The target was a Toprim domain-containing protein from Anaerovibrio.

Target sequence: MEKKFMNKMDDMELDMVVGGARVYLVTKIRNHLGIVDYHVAQGNYDGDMKDLDKLAEAGKIDELRKKAKMRDNGMLRPGVGLDFIKNMREEGKHVIIIEGRYD

Starting minibinder sequence: MKVRVIIIKDGETRIVDLDLEPGKDRKTIKVILDPKDPKNTLELHVMVTKNGNPFVRIDDDNEDYGFFQYVYEDKNGEYTIIVTVKKEEEQ

Folding the sequences together gives this model.
Amino acid sequence: MEKKFMNKMDDMELDMVVGGARVYLVTKIRNHLGIVDYHVAQGNYDGDMKDLDKLAEAGKIDELRKKAKMRDNGMLRPGVGLDFIKNMREEGKHVIIIEGRYD
Amino acid sequence: MKVRVIIIKDGETRIVDLDLEPGKDRKTIKVILDPKDPKNTLELHVMVTKNGNPFVRIDDDNEDYGFFQYVYEDKNGEYTIIVTVKKEEEQ
């Protein structure tokens, strides 16, 4: 019945994307040997990205992942992870970086 | 630069060999998620940074599937990315 909001607008509606704008959650995970891997999750959020930033700063990562409908993209080694962050930011994507634990 | 992408889904393996220009090229690999609905695909974008580091990201609207990637460099300096496609847990 209310299908007009679900219109599948293509790239002509840059500010009105189903699922919102792209966001990445990058978790730096250090093991006891000092090796840092980067876990990457991908999501979309149609609100103010500062909402997600505040959740990350408060340590509410499960809430953040749910709100942005995060999907896992896997683990990147240190050099690749840093380049991923740089490249996504250069493309205008929002990137949230947090520290993780290997426990 | 040569990048081998090995895609593992449902116990099956697909190998895609790419030659990408660092910092410039991007290739899309489409993975059919359900044979009964071939439009339901996971789109894997393979990129190589200007520093020569390859990775994969998802560039589609599918919220039900993700992947786990592992990137390694062999003794000849050539990269392989192993991608395991997985269904996200239901919310």
């Amino acid at each position: 019945m209310e299908k007009k909001f679900m219109n599948k607008m293509d790239d002509m509606e840059l500010d009105m994307v189903v699922g919102g704008a792209r966001v990445y959650l990058v978790t730096k995970i250090r093991n006891h040997l000092g090796i840092v891997d980067y876990h990457v999750a991908q999501g979309n959020y149609d609100g103010d990205m500062k909402d997600l930033d505040k959740l990350a700063e408060a340590g509410k990562i499960d809430e953040l992942r749910k709100k942005a409908k995060m999907r896992d993209n896997g683990m990147l080694r240190p050099g690749v992870g840093l380049d991923f962050i740089k490249n996504m930011r250069e493309e205008g994507k929002h990137v949230i970086i947090i520290e993780g634990r290997y426990d | 630069m040569k990048v081998r992408v090995i895609i593992i889904k449902d116990g099956e393996t697909r190998i895609v060999d790419l030659d990408l220009e660092p910092g410039k090229d991007r290739k899309t690999i489409k993975v059919i998620l359900d044979p009964k609905d071939p439009k339901n695909t996971l789109e894997l974008h393979v990129m190589v940074t200007k520093n020569g580091n390859p990775f994969v990201r998802i560039d589609d609207d599918n919220e039900d599937y993700g992947f786990f990637q592992y990137v390694y460099e062999d003794k000849n300096g050539e990269y392989t990315i192993i991608v395991t496609v997985k269904k996200e847990e239901e919310q």

All structures and binding effects described here were computed, and would need confirming by experiment.

The first round made two swaps in the binder's loops, D60T and E88K, and predicted affinity stayed about level. T60 gave up the aspartate's salt bridge to target R71. At position 88, lysine traded a like-charge pairing with target D72 for one with R71. Binder F55 and F67 gained packing that may have offset the lost bridge, and the starting design remained the current lead.

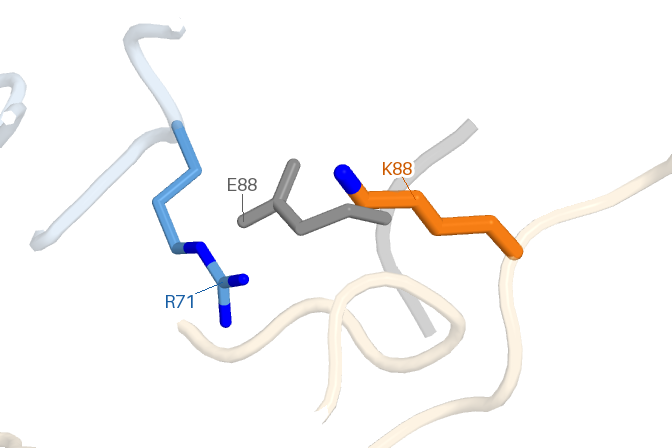
E88K beside target R71, with the old binder laid onto the new pose, the old side chain gray, the new one orange and the target's residues blue. These views use one predicted model apiece and draw its polar contacts as dashes; only those that persist from model to model count as bonds in the text.

Q69L, in the binder's sixth strand, was predicted to diminish binding greatly. The glutamine had hydrogen-bonded to the backbone of target N73 while resting against L76. Leucine can pack, but its side chain cannot form that bond, which may be why this variant had no reliable placement on the target.

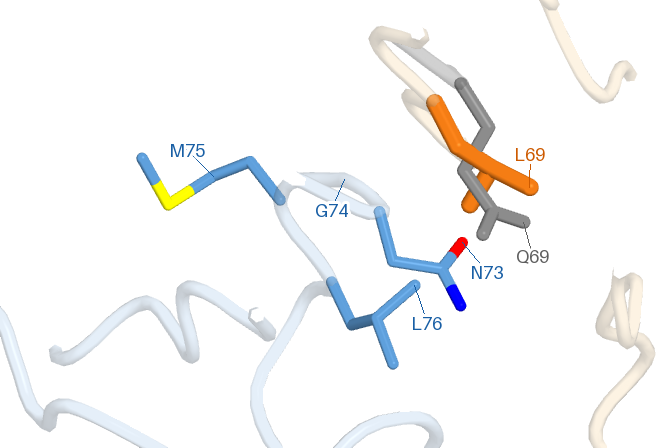
Q69L with target N73, G74, M75 and L76.

Further along that strand, E73Q left predicted binding essentially unchanged. Removing the charge ended a salt bridge with target R77, and the glutamine found no lasting contact. The bridge apparently contributed little, as is common for charge pairs exposed to water. The swap was not kept.

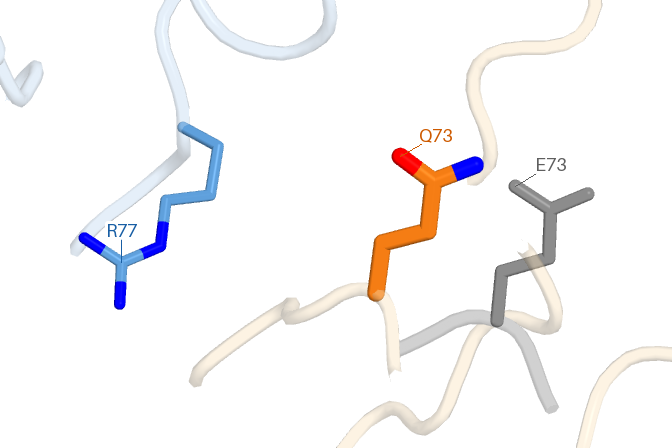
E73Q and target R77.

Next came T49Y in the fourth strand and K50F in the adjoining loop, and predicted affinity fell. T49 had hydrogen-bonded to D83 on the target's helix and lain against D83 and N87, while K50 paired with target E90. The variant had no dependable bound structure. Aromatic rings may suit this polar patch poorly, though neither swap was tested alone.

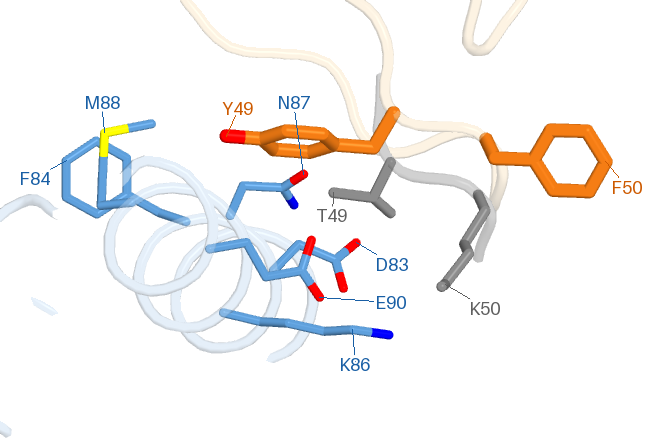
T49Y and K50F near target D83, N87 and E90.

With Q69N, the binder was predicted to bind worse. Asparagine keeps glutamine's amide but is one carbon shorter, so it might struggle to reach the backbone of target N73 while also meeting L76. The modelled complex was too uncertain to check this.

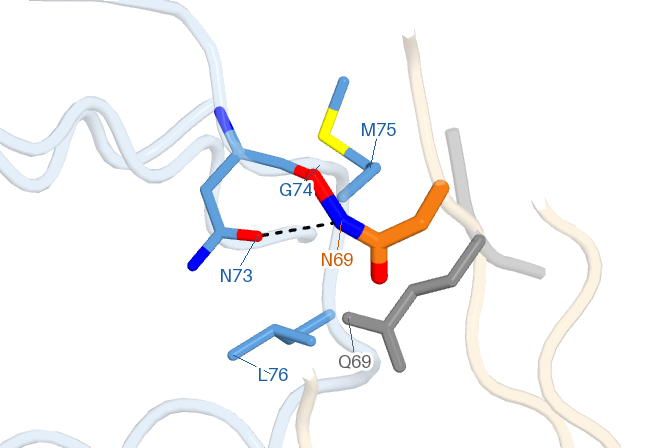
Q69N alongside target residues N73 to L76.

V56L, in the fifth strand, was predicted to boost binding, and this variant became the current lead. Valine had made no consistent contact, whereas the longer leucine just grazed target N73 and F84. Nearby, binder N53 gained a hydrogen bond to the backbone of target G79, and F55 settled against target N87. The salt bridge to target R22 passed from binder D59 to D61, and D60 lost its bridge to target R71. With so light a direct contact, the benefit may have come from a small resettling of the interface.

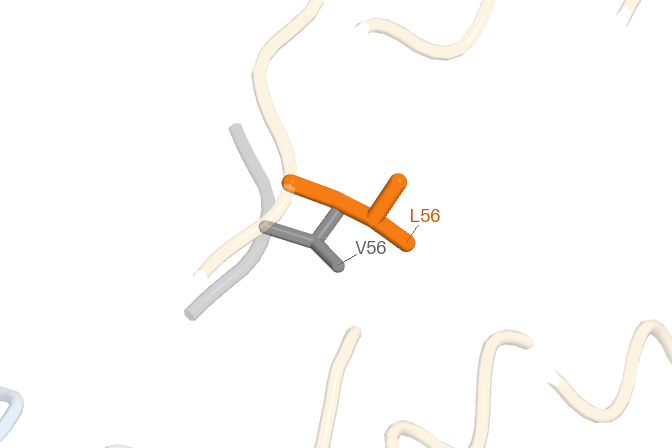
V56L, with no target residue close enough to be drawn.

Predicted affinity fell when the loop swap D60Q was combined with Y65D in the sixth strand. Position 60 made only glancing contact before and after, and position 65 kept its backbone hydrogen bond to target R71. The contacts did not explain the decline.

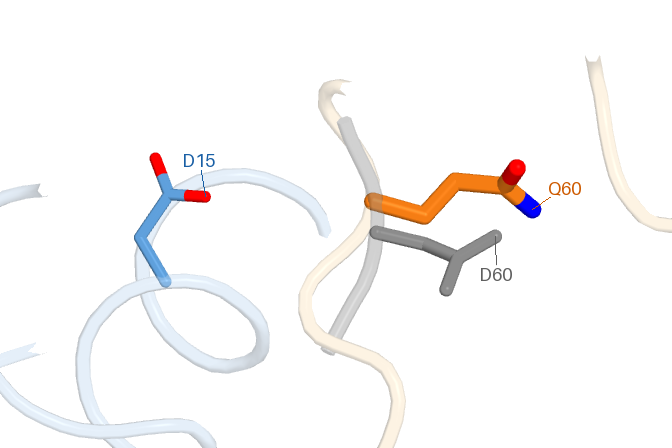
D60Q and target D15.

The next round tried Q69V, and predicted affinity fell steeply. In the current lead, Q69 paired backbone to backbone with target N73 and M75, as neighbouring strands do in a sheet, while its side chain bonded to N73 and leaned on L76. Valine generally favors strands, yet no convincing complex emerged. A strand-friendly residue was apparently not enough without glutamine's reach and polar tip.

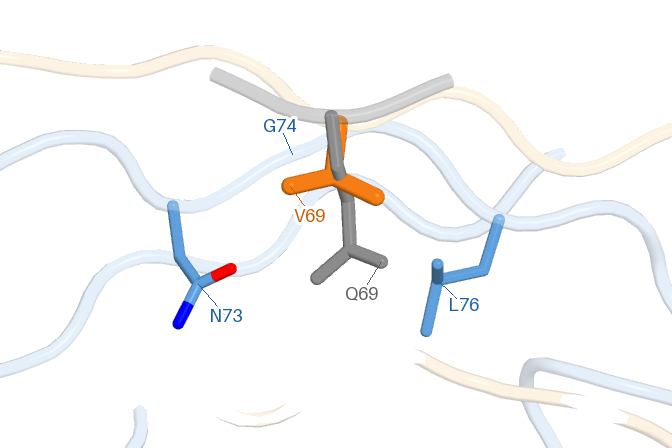
Q69V with target N73, G74 and L76.

Pairing I58W, in the fifth strand, with Q69N gave a variant predicted to bind far worse. The backbone of I58 had hydrogen-bonded to target R22 and Q42, and a bulky tryptophan might have disturbed that approach. Q69N had already been unfavorable alone in the starting design, but without a trustworthy bound structure, each swap's share remained unclear.

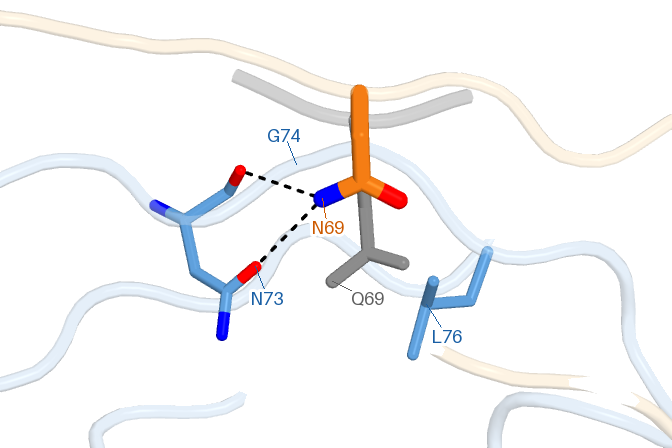
Q69N, one of the paired swaps, beside target N73, G74 and L76.

K36D in a loop and R57D in the fifth strand together made little difference to predicted affinity, so neither was carried forward. Position 36 had no stable contact in either form. R57 had formed a salt bridge with target E91 while sitting near the like-charged K93, and aspartate reversed the arrangement, pairing with K93 but lying near E91. Both side chains rested on target M88. Having both charges nearby probably let this site accept either.

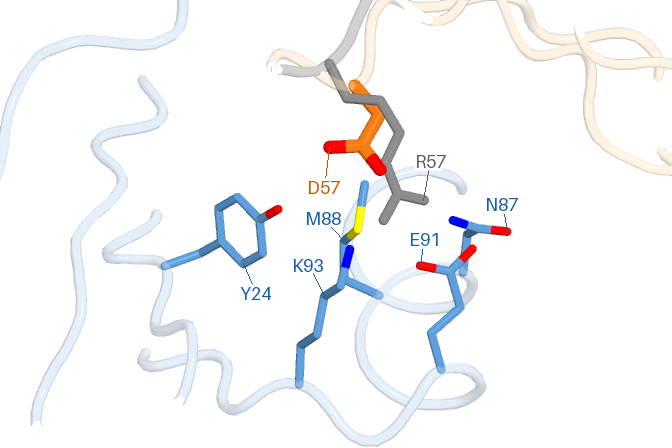
R57D among target Y24, N87, M88, E91 and K93.

In the sixth strand, F68H was predicted to diminish binding. Phenylalanine had spread across target H39, D72, G74 and M75, whereas the smaller, more polar histidine kept only G74. Binder D59 and D60 regained their salt bridges, but these apparently could not make up for the broad contact of a hydrophobic ring.

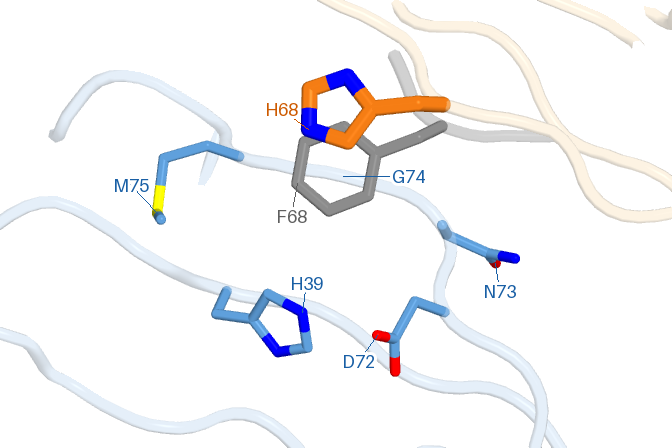
F68H facing target H39, D72, G74 and M75.

Predicted affinity dropped sharply in a round that combined the loop swaps D25V and N51Y with F67L in the sixth strand. Position 25 stayed out of contact. Y51 reached target K86 and E90 but lost the asparagine's hydrogen bond to D83, while L67 only skimmed the target strand where F67 had pressed on N73. Binder N53, F55 and D61 also lost contacts. Either interface swap, or the combination, could have been responsible.

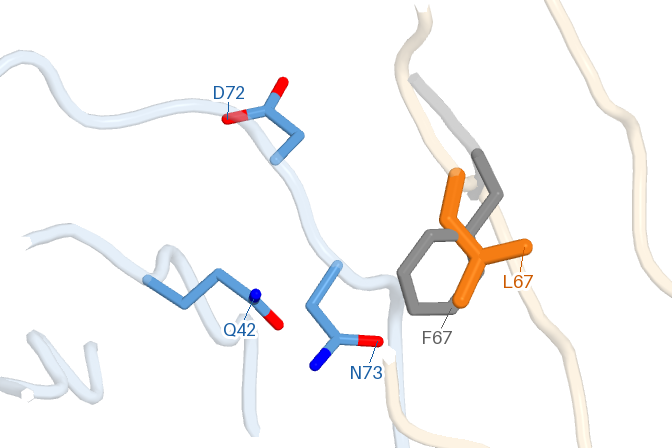
F67L with target Q42, D72 and N73.

F55L, in the fifth strand, was predicted to bind about as well as the current lead, which stayed in place. Leucine held on to target F84 and N87 but let go of V80 and M88, and binder P54 took up contact with V80. This largely hydrophobic face of the helix seemed to tolerate a smaller nonpolar side chain.

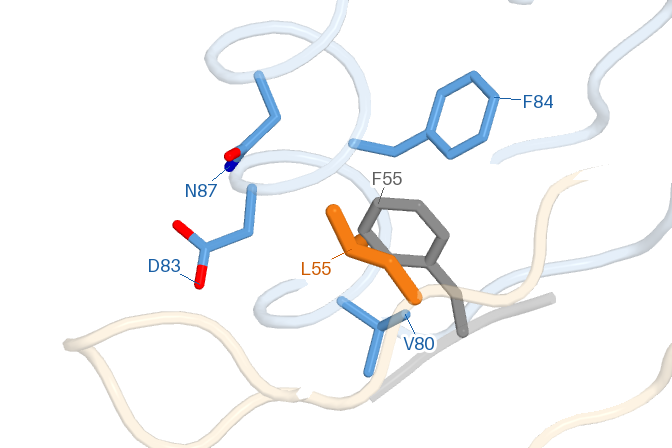
F55L against target V80, D83, F84 and N87, with the old binder laid onto the new pose.

E12K in the second strand, D60T in a loop and Y70L in the sixth strand went in together, and predicted affinity rose. All three were carried forward. L70 nestled against target M75, which tyrosine had only brushed, a natural match between nonpolar side chains. K12 made no lasting contact and T60 only faint ones. Binder F67 added packing on target R71 and D72, and the bridge to target R22 returned from D61 to D59. Y70L was a plausible source of the gain, but no variant isolated it.

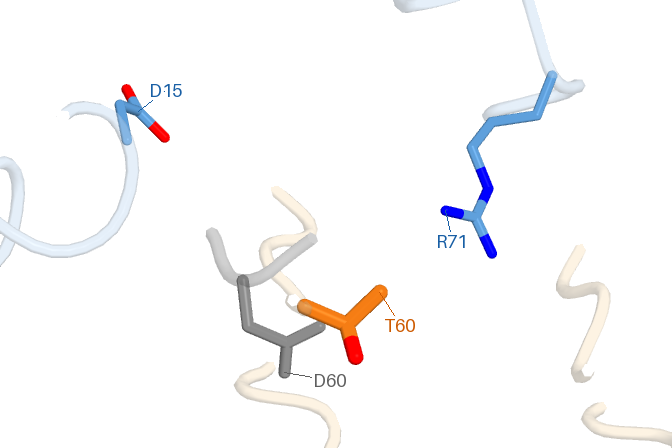
D60T near target D15 and R71.

The neighbouring swaps L56A and R57D were predicted to diminish binding severely. A56 made a backbone hydrogen bond to target N73, while position 57 left target M88 and E91 for R22 and Y24. Binder N53, F55 and F68 lost contacts with target G79, V80 and D72, respectively. Since R57D had been tolerated earlier, shrinking the leucine was the likelier cause, although that comparison involved a different background.

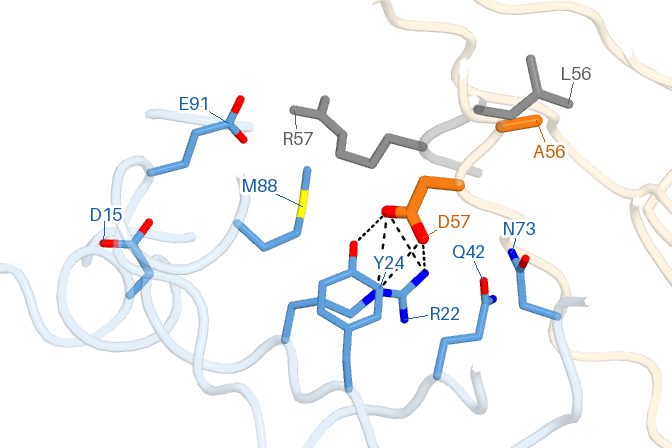
L56A and R57D amid target R22, Y24, N73, M88 and E91.

With M47K in the fourth strand and E73R in the sixth, the design was predicted to bind better and became the current lead. Methionine had rested on target M88. Lysine instead lay along N87 and hydrogen-bonded to it, a role suited to its long chain and polar tip. Position 73 hardly met target R77 before or after, and contact with target V80 passed from binder F55 to P54. The contacts pointed toward K47, though the two swaps were not separated.

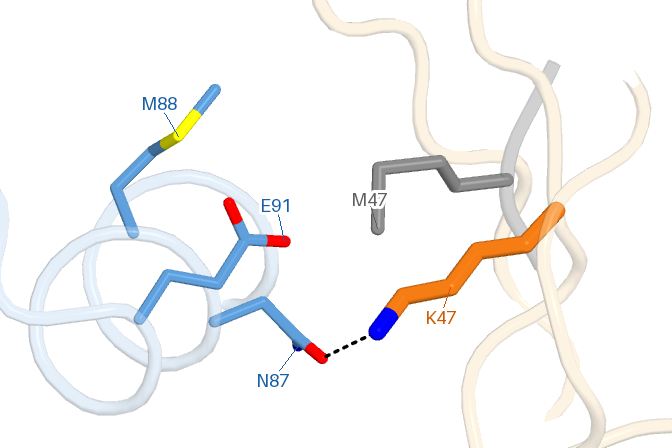
M47K beside target N87, M88 and E91.

Q69Y sent predicted affinity far below that of the current lead. No reliable complex was obtained, but a large, rigid ring seemed unlikely to reproduce glutamine's fit against target N73 and L76. As with leucine, valine and asparagine, the result suggested that both the length and the amide of glutamine mattered.

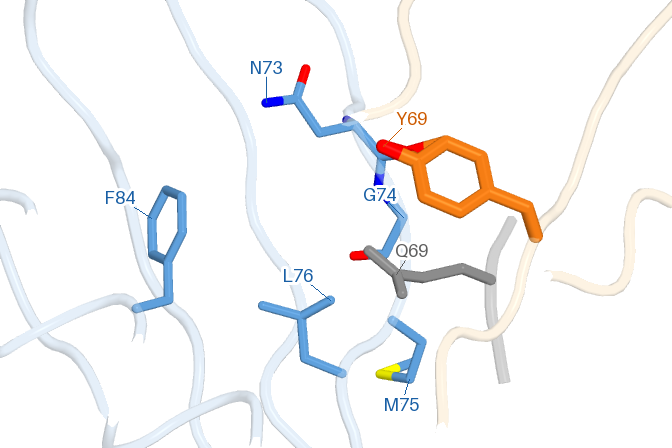
Q69Y with target N73, G74, M75, L76 and F84.

The best design overall carried E12K, M47K, V56L, D60T, Y70L and E73R. It was predicted to bind far better than the start, and its interface was modelled with confidence.

Final sequence: MKVRVIIIKDGKTRIVDLDLEPGKDRKTIKVILDPKDPKNTLELHVKVTKNGNPFLRIDTDNEDYGFFQLVYRDKNGEYTIIVTVKKEEEQ

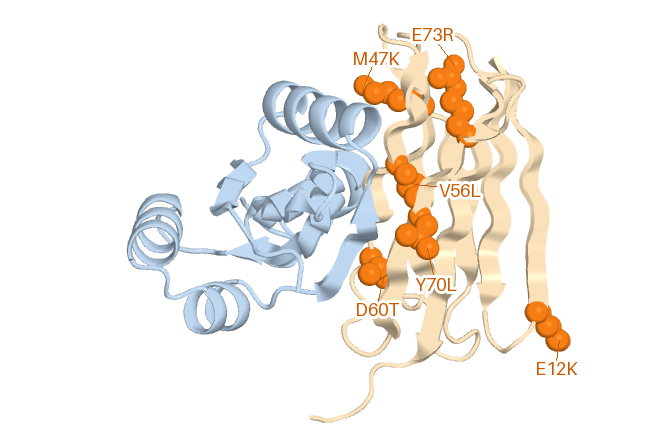
The whole final complex, with the target pale blue, the binder pale orange and the side chains that differ from the start as orange spheres.

Against this target, the predictions favored a binder that paired with the strand from D72 to L76 while covering the helix from G79 to E91. Along the target's strand, they called for glutamine at binder position 69 and a broad hydrophobic ring at 68. Phenylalanine at 67 and leucine at 70 also appeared suitable, on the weaker evidence of combined swaps. Leucine was preferred at 56 despite its light contact.

Toward the helix, the favored designs kept small polar side chains at binder positions 49, 51 and 53 to hydrogen-bond with target D83, and the best added lysine at 47 to engage target N87. Either phenylalanine or leucine served at binder position 55. Individual salt bridges seemed less important, since charges at binder positions 57, 60 and 73 could change without a predicted penalty in some combinations. The predictions argued against replacing binder Q69 or putting histidine at 68 and, more tentatively, against shrinking L56 or placing bulky aromatics at positions 49 to 51 and 58.